Side-chain changes in a nanobody designed against a bleomycin resistance family protein

The starting design was a 115-residue nanobody, modelled with its three complementarity-determining regions (CDRs) and part of its framework against a bleomycin resistance family protein from a Gammaproteobacteria bacterium. No experiment supports the structures or binding outcomes described here; all were computed.

Target sequence: MATLPTNIEMIDAIVCVSDLSRAVRYYTNVLGFDPPMWTTDDFTSVSLAGHGIYLAQRQQGQPGSWIWVGVGDVRALHDLSAERGAIIRMPPTNCPWALKLHVEDPDGNVLRFGSDPD

Starting binder sequence: QVQLVESGGALVQPGGSLRLSCAASGFTVSDGAFRWYRQAPGKEREWVAGMNVDGSSTSYEDSVKGRFTISRDDARNTVYLQMNSLKPEDTAVYYCNVYYEESYWGQGTQVTVSS

Co-folded model of the target and the binder:
Amino acid sequence: MATLPTNIEMIDAIVCVSDLSRAVRYYTNVLGFDPPMWTTDDFTSVSLAGHGIYLAQRQQGQPGSWIWVGVGDVRALHDLSAERGAIIRMPPTNCPWALKLHVEDPDGNVLRFGSDPD
Amino acid sequence: QVQLVESGGALVQPGGSLRLSCAASGFTVSDGAFRWYRQAPGKEREWVAGMNVDGSSTSYEDSVKGRFTISRDDARNTVYLQMNSLKPEDTAVYYCNVYYEESYWGQGTQVTVSS
């Protein structure tokens, strides 16, 4: 039962970054996101398996956003991304509801990767 | 070529203070995302503190909040870790890390807190 007068096509976070080109390189080369299909001077989108986030160079929010990313194998992701130079904030750490990994970008935004717990 | 050289590690008594330095060369520190890590004997290297690019925000691991401060001196191209109220559990090799197109590490500097 829809309660809104319109179709909802997507909901994507906008992540604040200080340098768009540097952020795109980090997200694509280190974190494995697909490269942008379009970009403006200060705004673009990167995606991972068809799930997008926006990167905004001029403030459209608060710095230091936290984004959950559900994955099948957090340890495999950690090993590959760390080898590629990812900024590891919290290594794979098990809790009752998830195996978690926290990876930062150069601007202090945090990707919280999670997979099934051990 | 990018290089990081840590210094300032020492033996100190509990409750003491130290300032670690991470001297950077081959790039401008304001272009890099800096982190301090530490590794105690027999333990995994753990994140301690971070500074985003530009230095506009800092973050700290819970056990060091209020005691440690990460800072940057652009004129000296150097990042610091001020460590106050040191405890024996702070004993570790402290490493400076930067992401600047790639990840780079320093050699580490030993901090020992012992009475």

Residues are numbered sequentially along each chain, not by an antibody scheme. In CDR1, Ala33 rested on target Pro106, while Arg35 lay against target Ile87, formed a salt bridge with Glu104 and hydrogen-bonded to the Asp105 backbone. In CDR2, Asn52 touched target Asp107, and Val53 met target Arg22 and Pro106. In CDR3, Tyr99 sat among target Tyr26, Val30, Ile87 and Pro106, and Ser103 touched target Gly85. From the framework, Tyr37 hydrogen-bonded to the backbone of target Ile88, and Trp47 lay against target Arg89.

The first mutant carried E101Y, replacing a CDR3 glutamate that had no lasting contact with the target. The predicted outcome for binding was a large decline, and the starting design was retained. The mutant could not be placed reliably on the target, so no contacts were available to explain the loss.

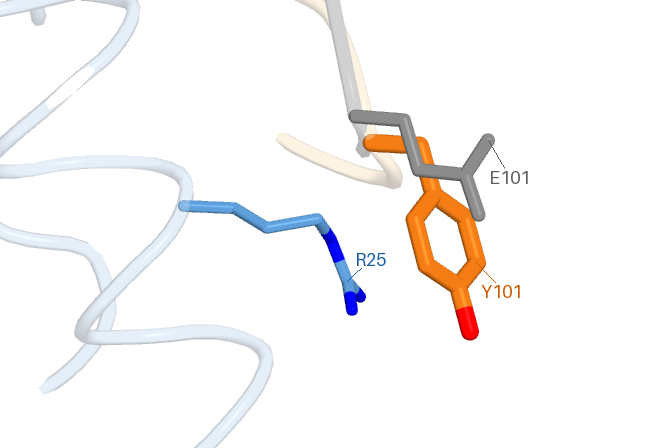
E101Y is shown near target Arg25, with the old side chain in gray, the new one in orange and target residues in blue. Only one of the repeated predictions is pictured each time, with dashes for its possible hydrogen bonds; the text goes by what most predictions agree on, which may be fewer bonds.

N52H+E101Y paired the same tyrosine with a change at binder Asn52, which had touched only target Asp107. This mutant was expected to bind more tightly than the starting design, and it became the best design so far. His52 lay against target Pro63, Gly64, Asp107 and Gly108, hydrogen-bonding to Asn109 and to the backbones of Gly64 and Asp107. Tyr101 hydrogen-bonded to target Asp19 and leaned on Arg22 and Arg25, while binder Ala33 and Val53 shifted from target Pro106 to Asp107. Since E101Y alone had fared badly, the recovery was attributable to histidine, whose ring probably bridged target loops that asparagine could not span.

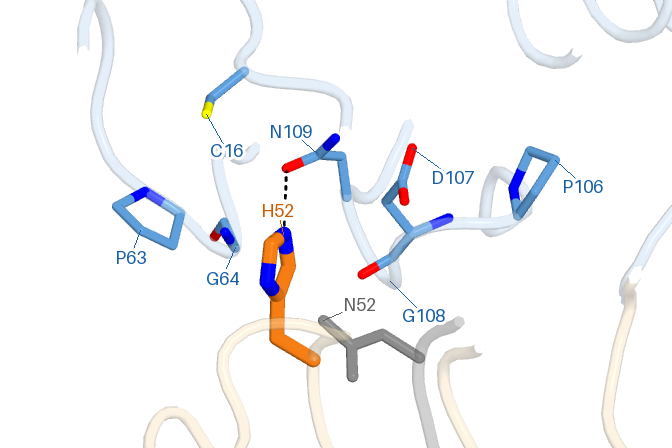
N52H is shown with target Pro63, Gly64 and Pro106 through Asn109.

Y99W enlarged the CDR3 ring that now lay against target Tyr26, Ile87 and Pro106. The resulting binder was predicted to be weaker than the best design so far and was dropped. Trp99 kept those partners and also reached target Arg22, as did binder Tyr100. The added contacts did not explain the decline, although the larger ring may have fitted the site less comfortably.

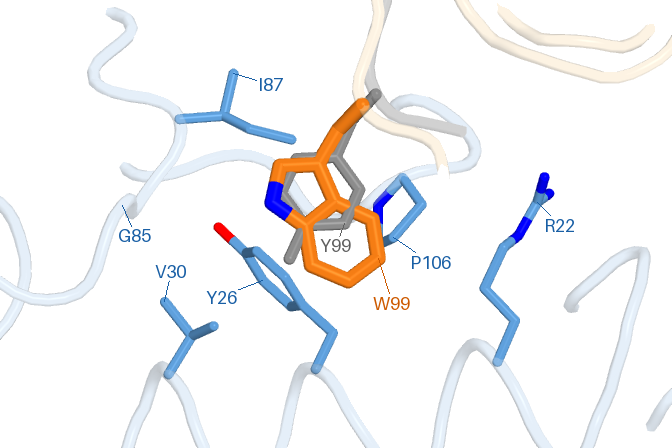
Y99W is shown with target Arg22, Tyr26, Val30, Ile87 and Pro106.

Y101D replaced the binder tyrosine that touched target Asp19, Arg22 and Arg25. Modelled association was favored over that of the best design so far, and the change was carried forward. Asp101 made no persistent contact. Binder Tyr100 settled against target Arg22, and the backbone of binder Asp31 lost its hydrogen bond to that arginine. Direct contacts did not account for the gain, but a negative charge plausibly suited the nearby arginines.

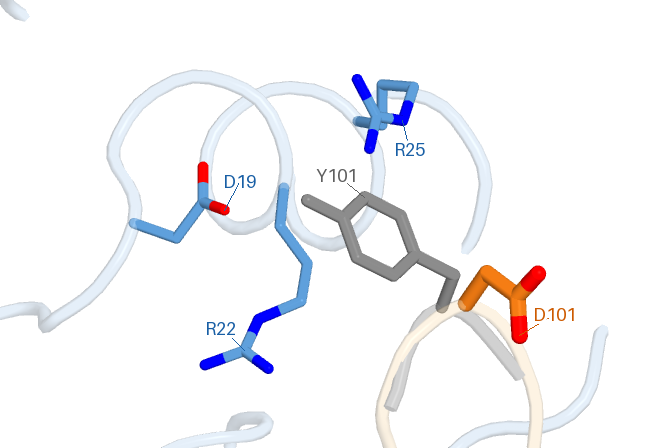
Y101D is shown with target Asp19, Arg22 and Arg25.

D31T+Y100G altered binder Asp31, which grazed target Ser18 and Arg22, and binder Tyr100, which rested on the same arginine. Predicted affinity stayed about the same, and neither change was kept. Gly100 scarcely reached Arg22, but the backbones of binder Thr31 and Tyr99 hydrogen-bonded to it. Binder Ala33 gained a backbone bond to target Pro106, while His52 lost its bond to target Asn109. Gains and losses may have cancelled, though the effects of the two changes could not be separated.

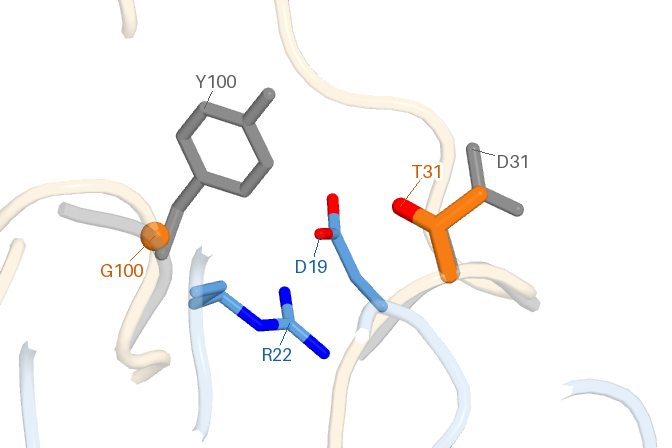
D31T+Y100G is shown with target Asp19 and Arg22.

Y99W was then made in the Asp101 background, again replacing the ring that touched target Tyr26, Ile87 and Pro106. The computed result was a decline in binding, so tyrosine stayed. Trp99 added target Arg22 to its partners, and binder Asp31 and Ala33 gained backbone hydrogen bonds. However, binder His52 lost its bond to target Asn109, and Tyr100 left target Arg22. A decline in both backgrounds suggested that tryptophan itself suited this site poorly.

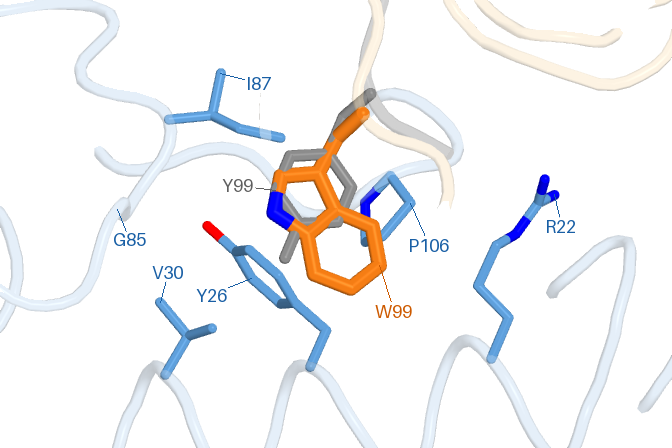
Y99W is shown among target Arg22, Tyr26, Gly85, Ile87 and Pro106.

S59G+Y99I removed the CDR2 serine that hydrogen-bonded to target Arg89 and put a branched side chain in place of the Tyr99 ring beside target Tyr26, Ile87 and Pro106. The mutant was expected to bind far more weakly than the best design so far and was discarded. No dependable bound arrangement emerged, and either change could have been responsible.

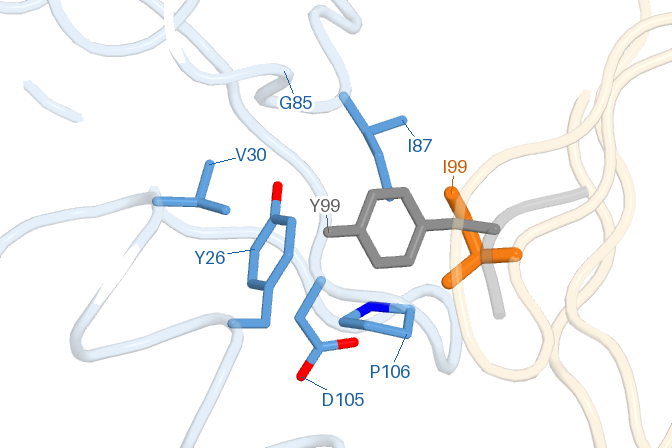
Y99I is shown with the mutant laid onto the earlier design's pose, beside target Tyr26, Val30, Ile87 and Pro106.

Y100D put a carboxylate in place of the CDR3 ring resting on target Arg22. This binder was predicted to be stronger and became the best design so far. Asp100 formed a salt bridge with target Arg22, and binder Asp101 now formed one with target Arg25. Backbone hydrogen bonds also appeared from binder Asp31 to target Arg22 and from binder Ala33 to target Pro106. The adjacent aspartates apparently complemented the positive face of the target helix better than an aromatic ring had.

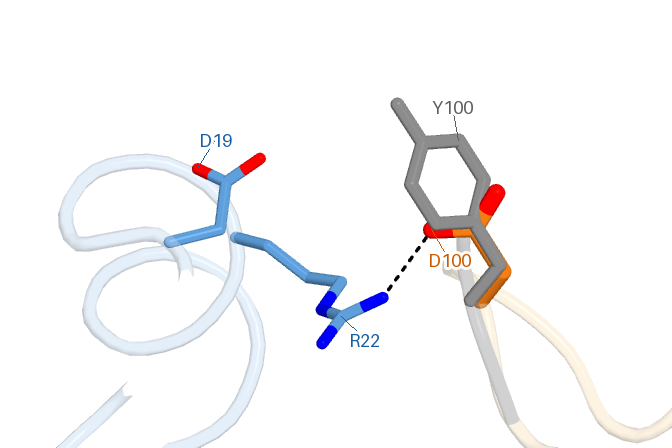
Y100D is shown with target Asp19 and Arg22.

H52N+D100Y restored two starting residues, removing the histidine lodged between the target's Gly64 and Asp107 loops and the aspartate paired with target Arg22. Modelled association was strongly disfavored relative to the best design so far, and the mutant was set aside. Asn52 touched only target Asp107, Tyr100 hardly met target Arg22, and binder Ala33 and Val53 returned to resting on target Pro106. The loss agreed with the earlier gains at both positions, but could not be apportioned between them.

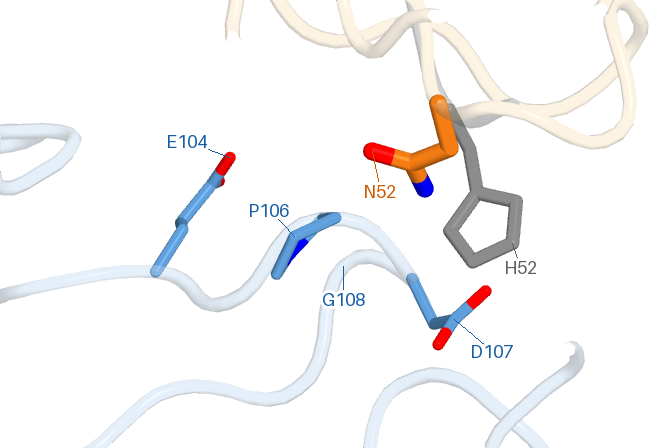
H52N is shown with the old binder laid onto the new pose, beside target Glu104, Pro106, Asp107 and Gly108.

H52I replaced the binder histidine that contacted target Pro63, Gly64 and Asp107 through Asn109, partly by hydrogen bonds. Predicted affinity was essentially unchanged, and histidine was retained. Ile52 lacked the hydrogen bonds but still lay against target Pro63, Gly64 and Gly108. Filling the space between these loops, which asparagine had not done, therefore seemed to matter more than polar bonding.

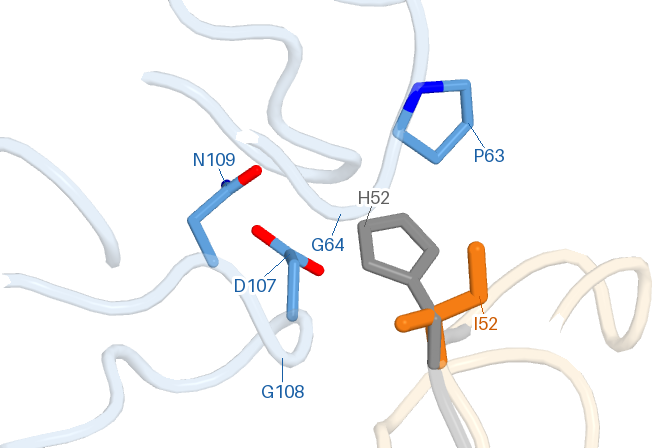
H52I is shown with target Pro63, Gly64, Asp107, Gly108 and Asn109.

A33N+Y99F enlarged binder Ala33, which touched target Asp107 and shared a backbone hydrogen bond with Pro106, and removed the hydroxyl from binder Tyr99, beside target Tyr26, Ile87 and Pro106. The predicted outcome was a steep decline in binding, and neither change was kept. Phe99 preserved the ring's contacts. Asn33 bonded to the backbone of target Asp107 instead of Pro106. Binder Asp31 lost its bond to target Arg22, Arg35 its packing against target Glu104, and His52 its bond to target Gly64. This pattern suggested crowding at position 33, although a role for the missing hydroxyl was not excluded.

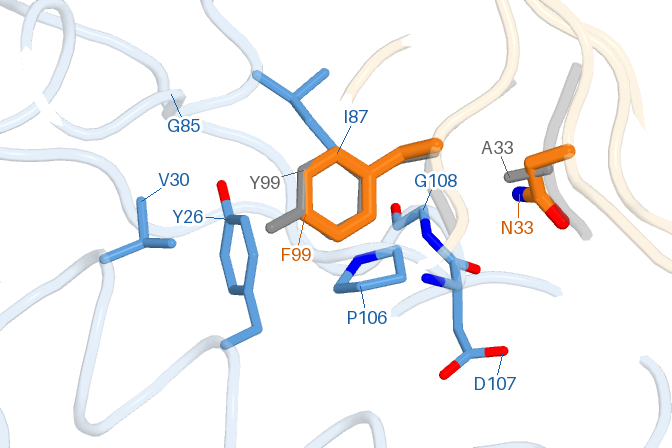
A33N+Y99F is shown with target Tyr26, Ile87, Pro106, Asp107 and Gly108.

A33L changed only the binder alanine next to target Pro106 and Asp107. The mutant was expected to bind much more weakly than the best design so far and was dropped. Leu33 still touched target Asp107 but lost the backbone bond to Pro106, and binder Asp31, Arg35 and His52 suffered the same losses as in the preceding mutant. Similar disruption with polar and nonpolar replacements pointed to size as the likely problem.

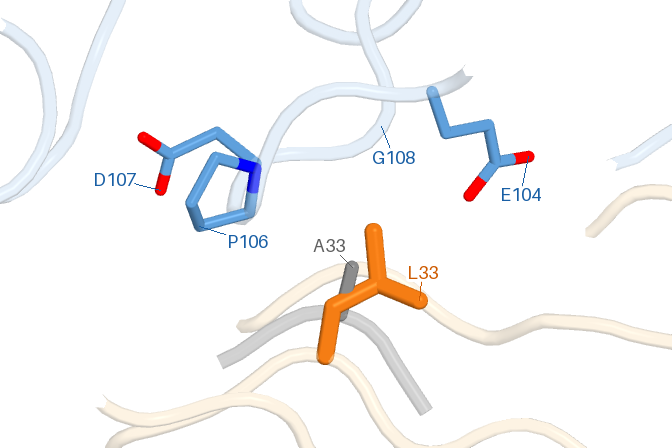
A33L is shown with target Glu104, Pro106, Asp107 and Gly108.

G32Y added a ring at a CDR1 glycine that only brushed target Arg22 and Pro106. This binder was computed to be far weaker than the best design so far, so glycine stayed. Tyr32 lay against target Arg22, and binder Arg35 gained a bond to the backbone of target Pro106, but binder Asp31 and Ala33 lost their backbone bonds to the target. The bulk, or the loss of glycine's conformational freedom, probably disturbed the close approach of CDR1.

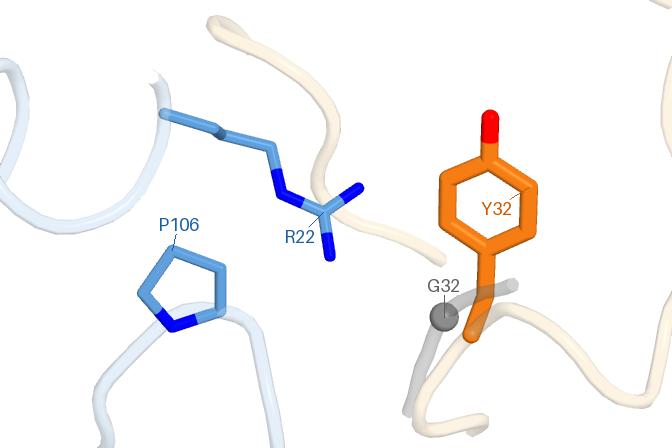
G32Y is shown with target Arg22 and Pro106.

F27Y+Y99S added a hydroxyl to binder Phe27, in marginal contact with target Arg22, and removed the Tyr99 ring from target Tyr26, Ile87 and Pro106. Predicted association was heavily disfavored relative to the best design so far, and the pair was discarded. Tyr27 remained marginal, while Ser99 reached only target Ile87. Binder Asp100 lay against target Arg22 and Pro106 but lost its salt bridge. The missing ring was the likelier cause, though neither change was tested alone.

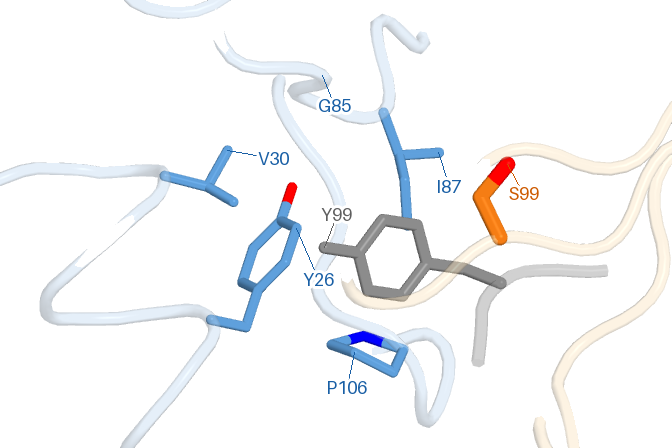
Y99S is shown with target Tyr26, Val30, Gly85, Ile87 and Pro106.

Y99I by itself exchanged the binder ring beside target Tyr26, Ile87 and Pro106 for an aliphatic group. Predicted affinity fell sharply, and the change was not kept. As with S59G+Y99I, the binder had no reliable placement, leaving no contacts to interpret. Isoleucine was thus enough to cause a large loss even with binder Ser59 intact.

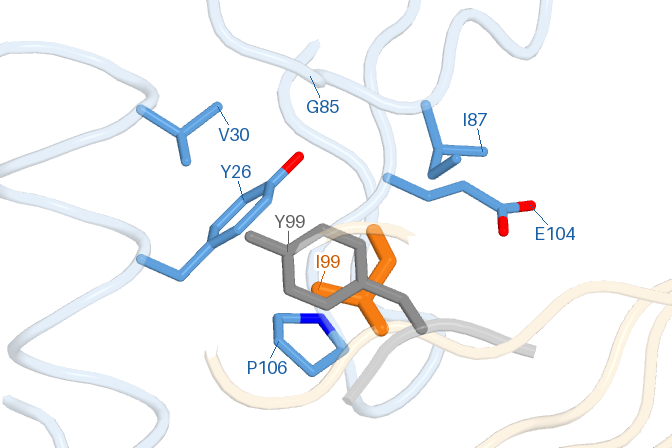
Y99I is shown with target Tyr26, Val30, Ile87, Glu104 and Pro106.

Y99V put a smaller branched residue in place of the same tyrosine. The modelled outcome was a large decline in binding, and tyrosine was retained. Val99 touched target Ile87 but not Tyr26 or Pro106. Hydrophobicity alone appeared insufficient at a site that probably required the reach and flat face of a six-membered ring.

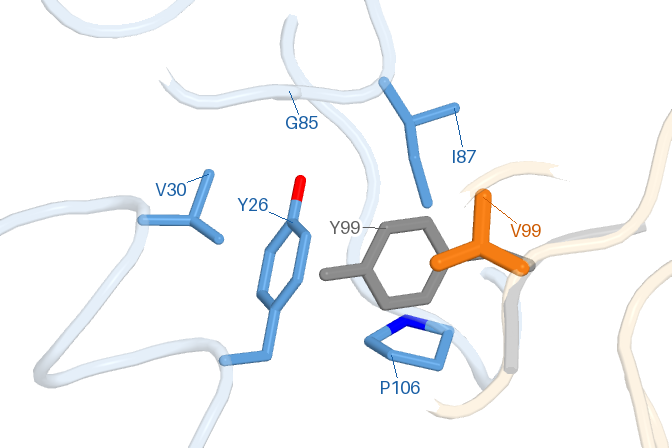
Y99V is shown with target Tyr26, Val30, Gly85, Ile87 and Pro106.

D101P replaced the binder aspartate paired with target Arg25. The mutant was expected to bind more weakly than the best design so far and was set aside. Pro101 made no lasting contact, although binder Asp100 gained packing against target Arg22. The lost salt bridge was the simplest explanation, and proline may also have constrained CDR3.

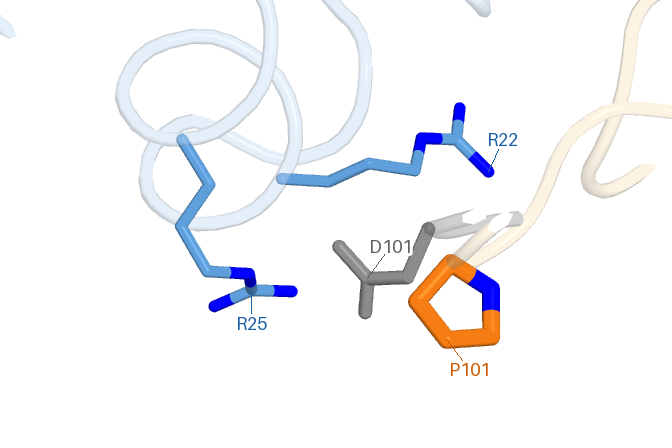
D101P is shown with target Arg22 and Arg25.

D100F replaced the neighboring binder aspartate, which formed the salt bridge with target Arg22. The resulting binder was predicted to be weaker than the best design so far, so aspartate stayed. Phe100 rested on the arginine, and binder Ala33 lost its backbone bond to target Pro106. As with tyrosine here, aromatic packing seemed a poorer match than an opposite charge.

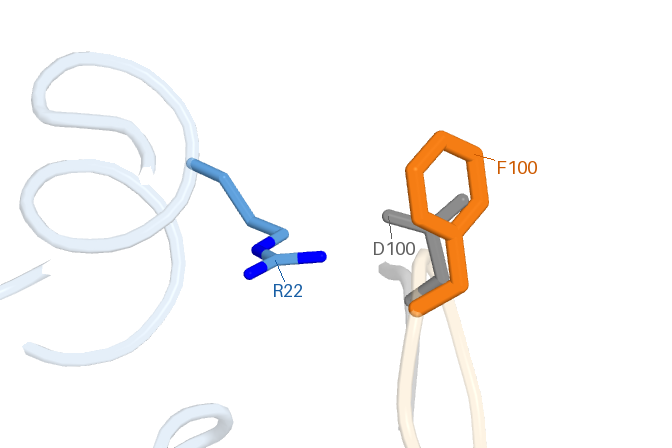
D100F is shown with target Arg22.

V53Q lengthened a CDR2 residue that touched target Ser18 and Asp107 and shared a backbone hydrogen bond with the latter. Modelled association was on par with that of the best design so far, and valine was retained. Gln53 reproduced these contacts, suggesting that the position worked largely through its backbone.

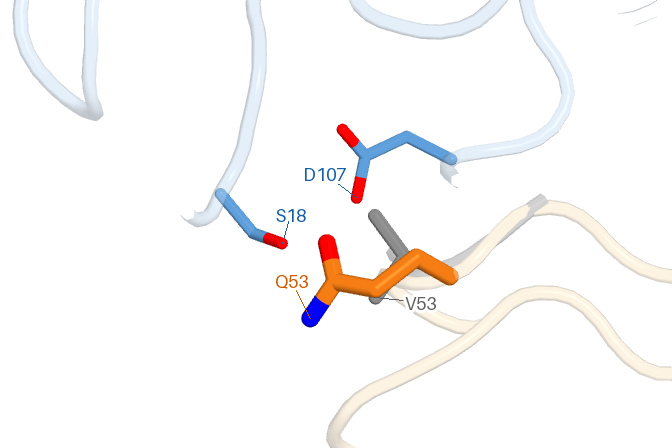
V53Q is shown with target Ser18 and Asp107.

The best design overall carried N52H+Y100D+E101D relative to the start. It was predicted to bind far better than the starting design, and its interface was modelled with confidence.

Final binder sequence: QVQLVESGGALVQPGGSLRLSCAASGFTVSDGAFRWYRQAPGKEREWVAGMHVDGSSTSYEDSVKGRFTISRDDARNTVYLQMNSLKPEDTAVYYCNVYDDESYWGQGTQVTVSS

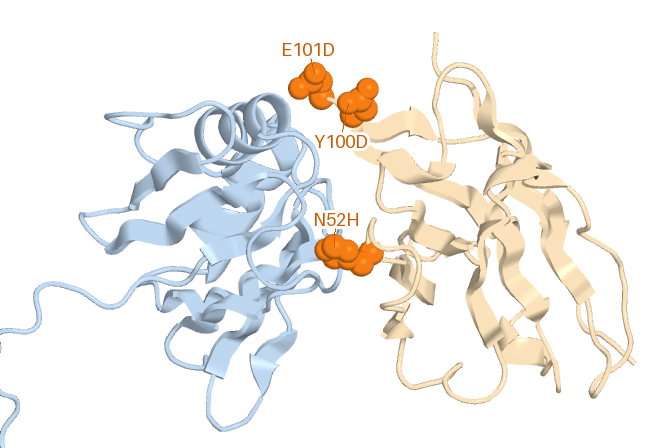
The whole final complex is shown with the target in pale blue, the binder in pale orange and the side chains that differ from the start as orange spheres.

The predictions favored a binder with tyrosine at position 99, lying across target Tyr26, Ile87 and Pro106, followed by aspartates at 100 and 101 to pair with target Arg22 and Arg25. At binder position 52 they favored a side chain that reached target Pro63, Gly64 and Gly108, with histidine and isoleucine serving about equally. Small residues at binder positions 32 and 33 appeared to let the CDR1 backbone bond to the target, whereas position 53 accepted valine or glutamine. Binder Arg35, Tyr37 and Trp47 engaged target Glu104 and the Ile87 to Arg89 loop in both the starting and final designs, but were never varied.

The predictions disfavored bulk at binder positions 32 and 33, tryptophan or branched aliphatic residues at 99, and aromatic residues or proline where they were tried in place of the CDR3 acids. Extra contacts from a larger side chain were no guarantee of improvement; the designs predicted to bind best matched the target's arginines with negative charge while preserving the close fit of backbone against backbone.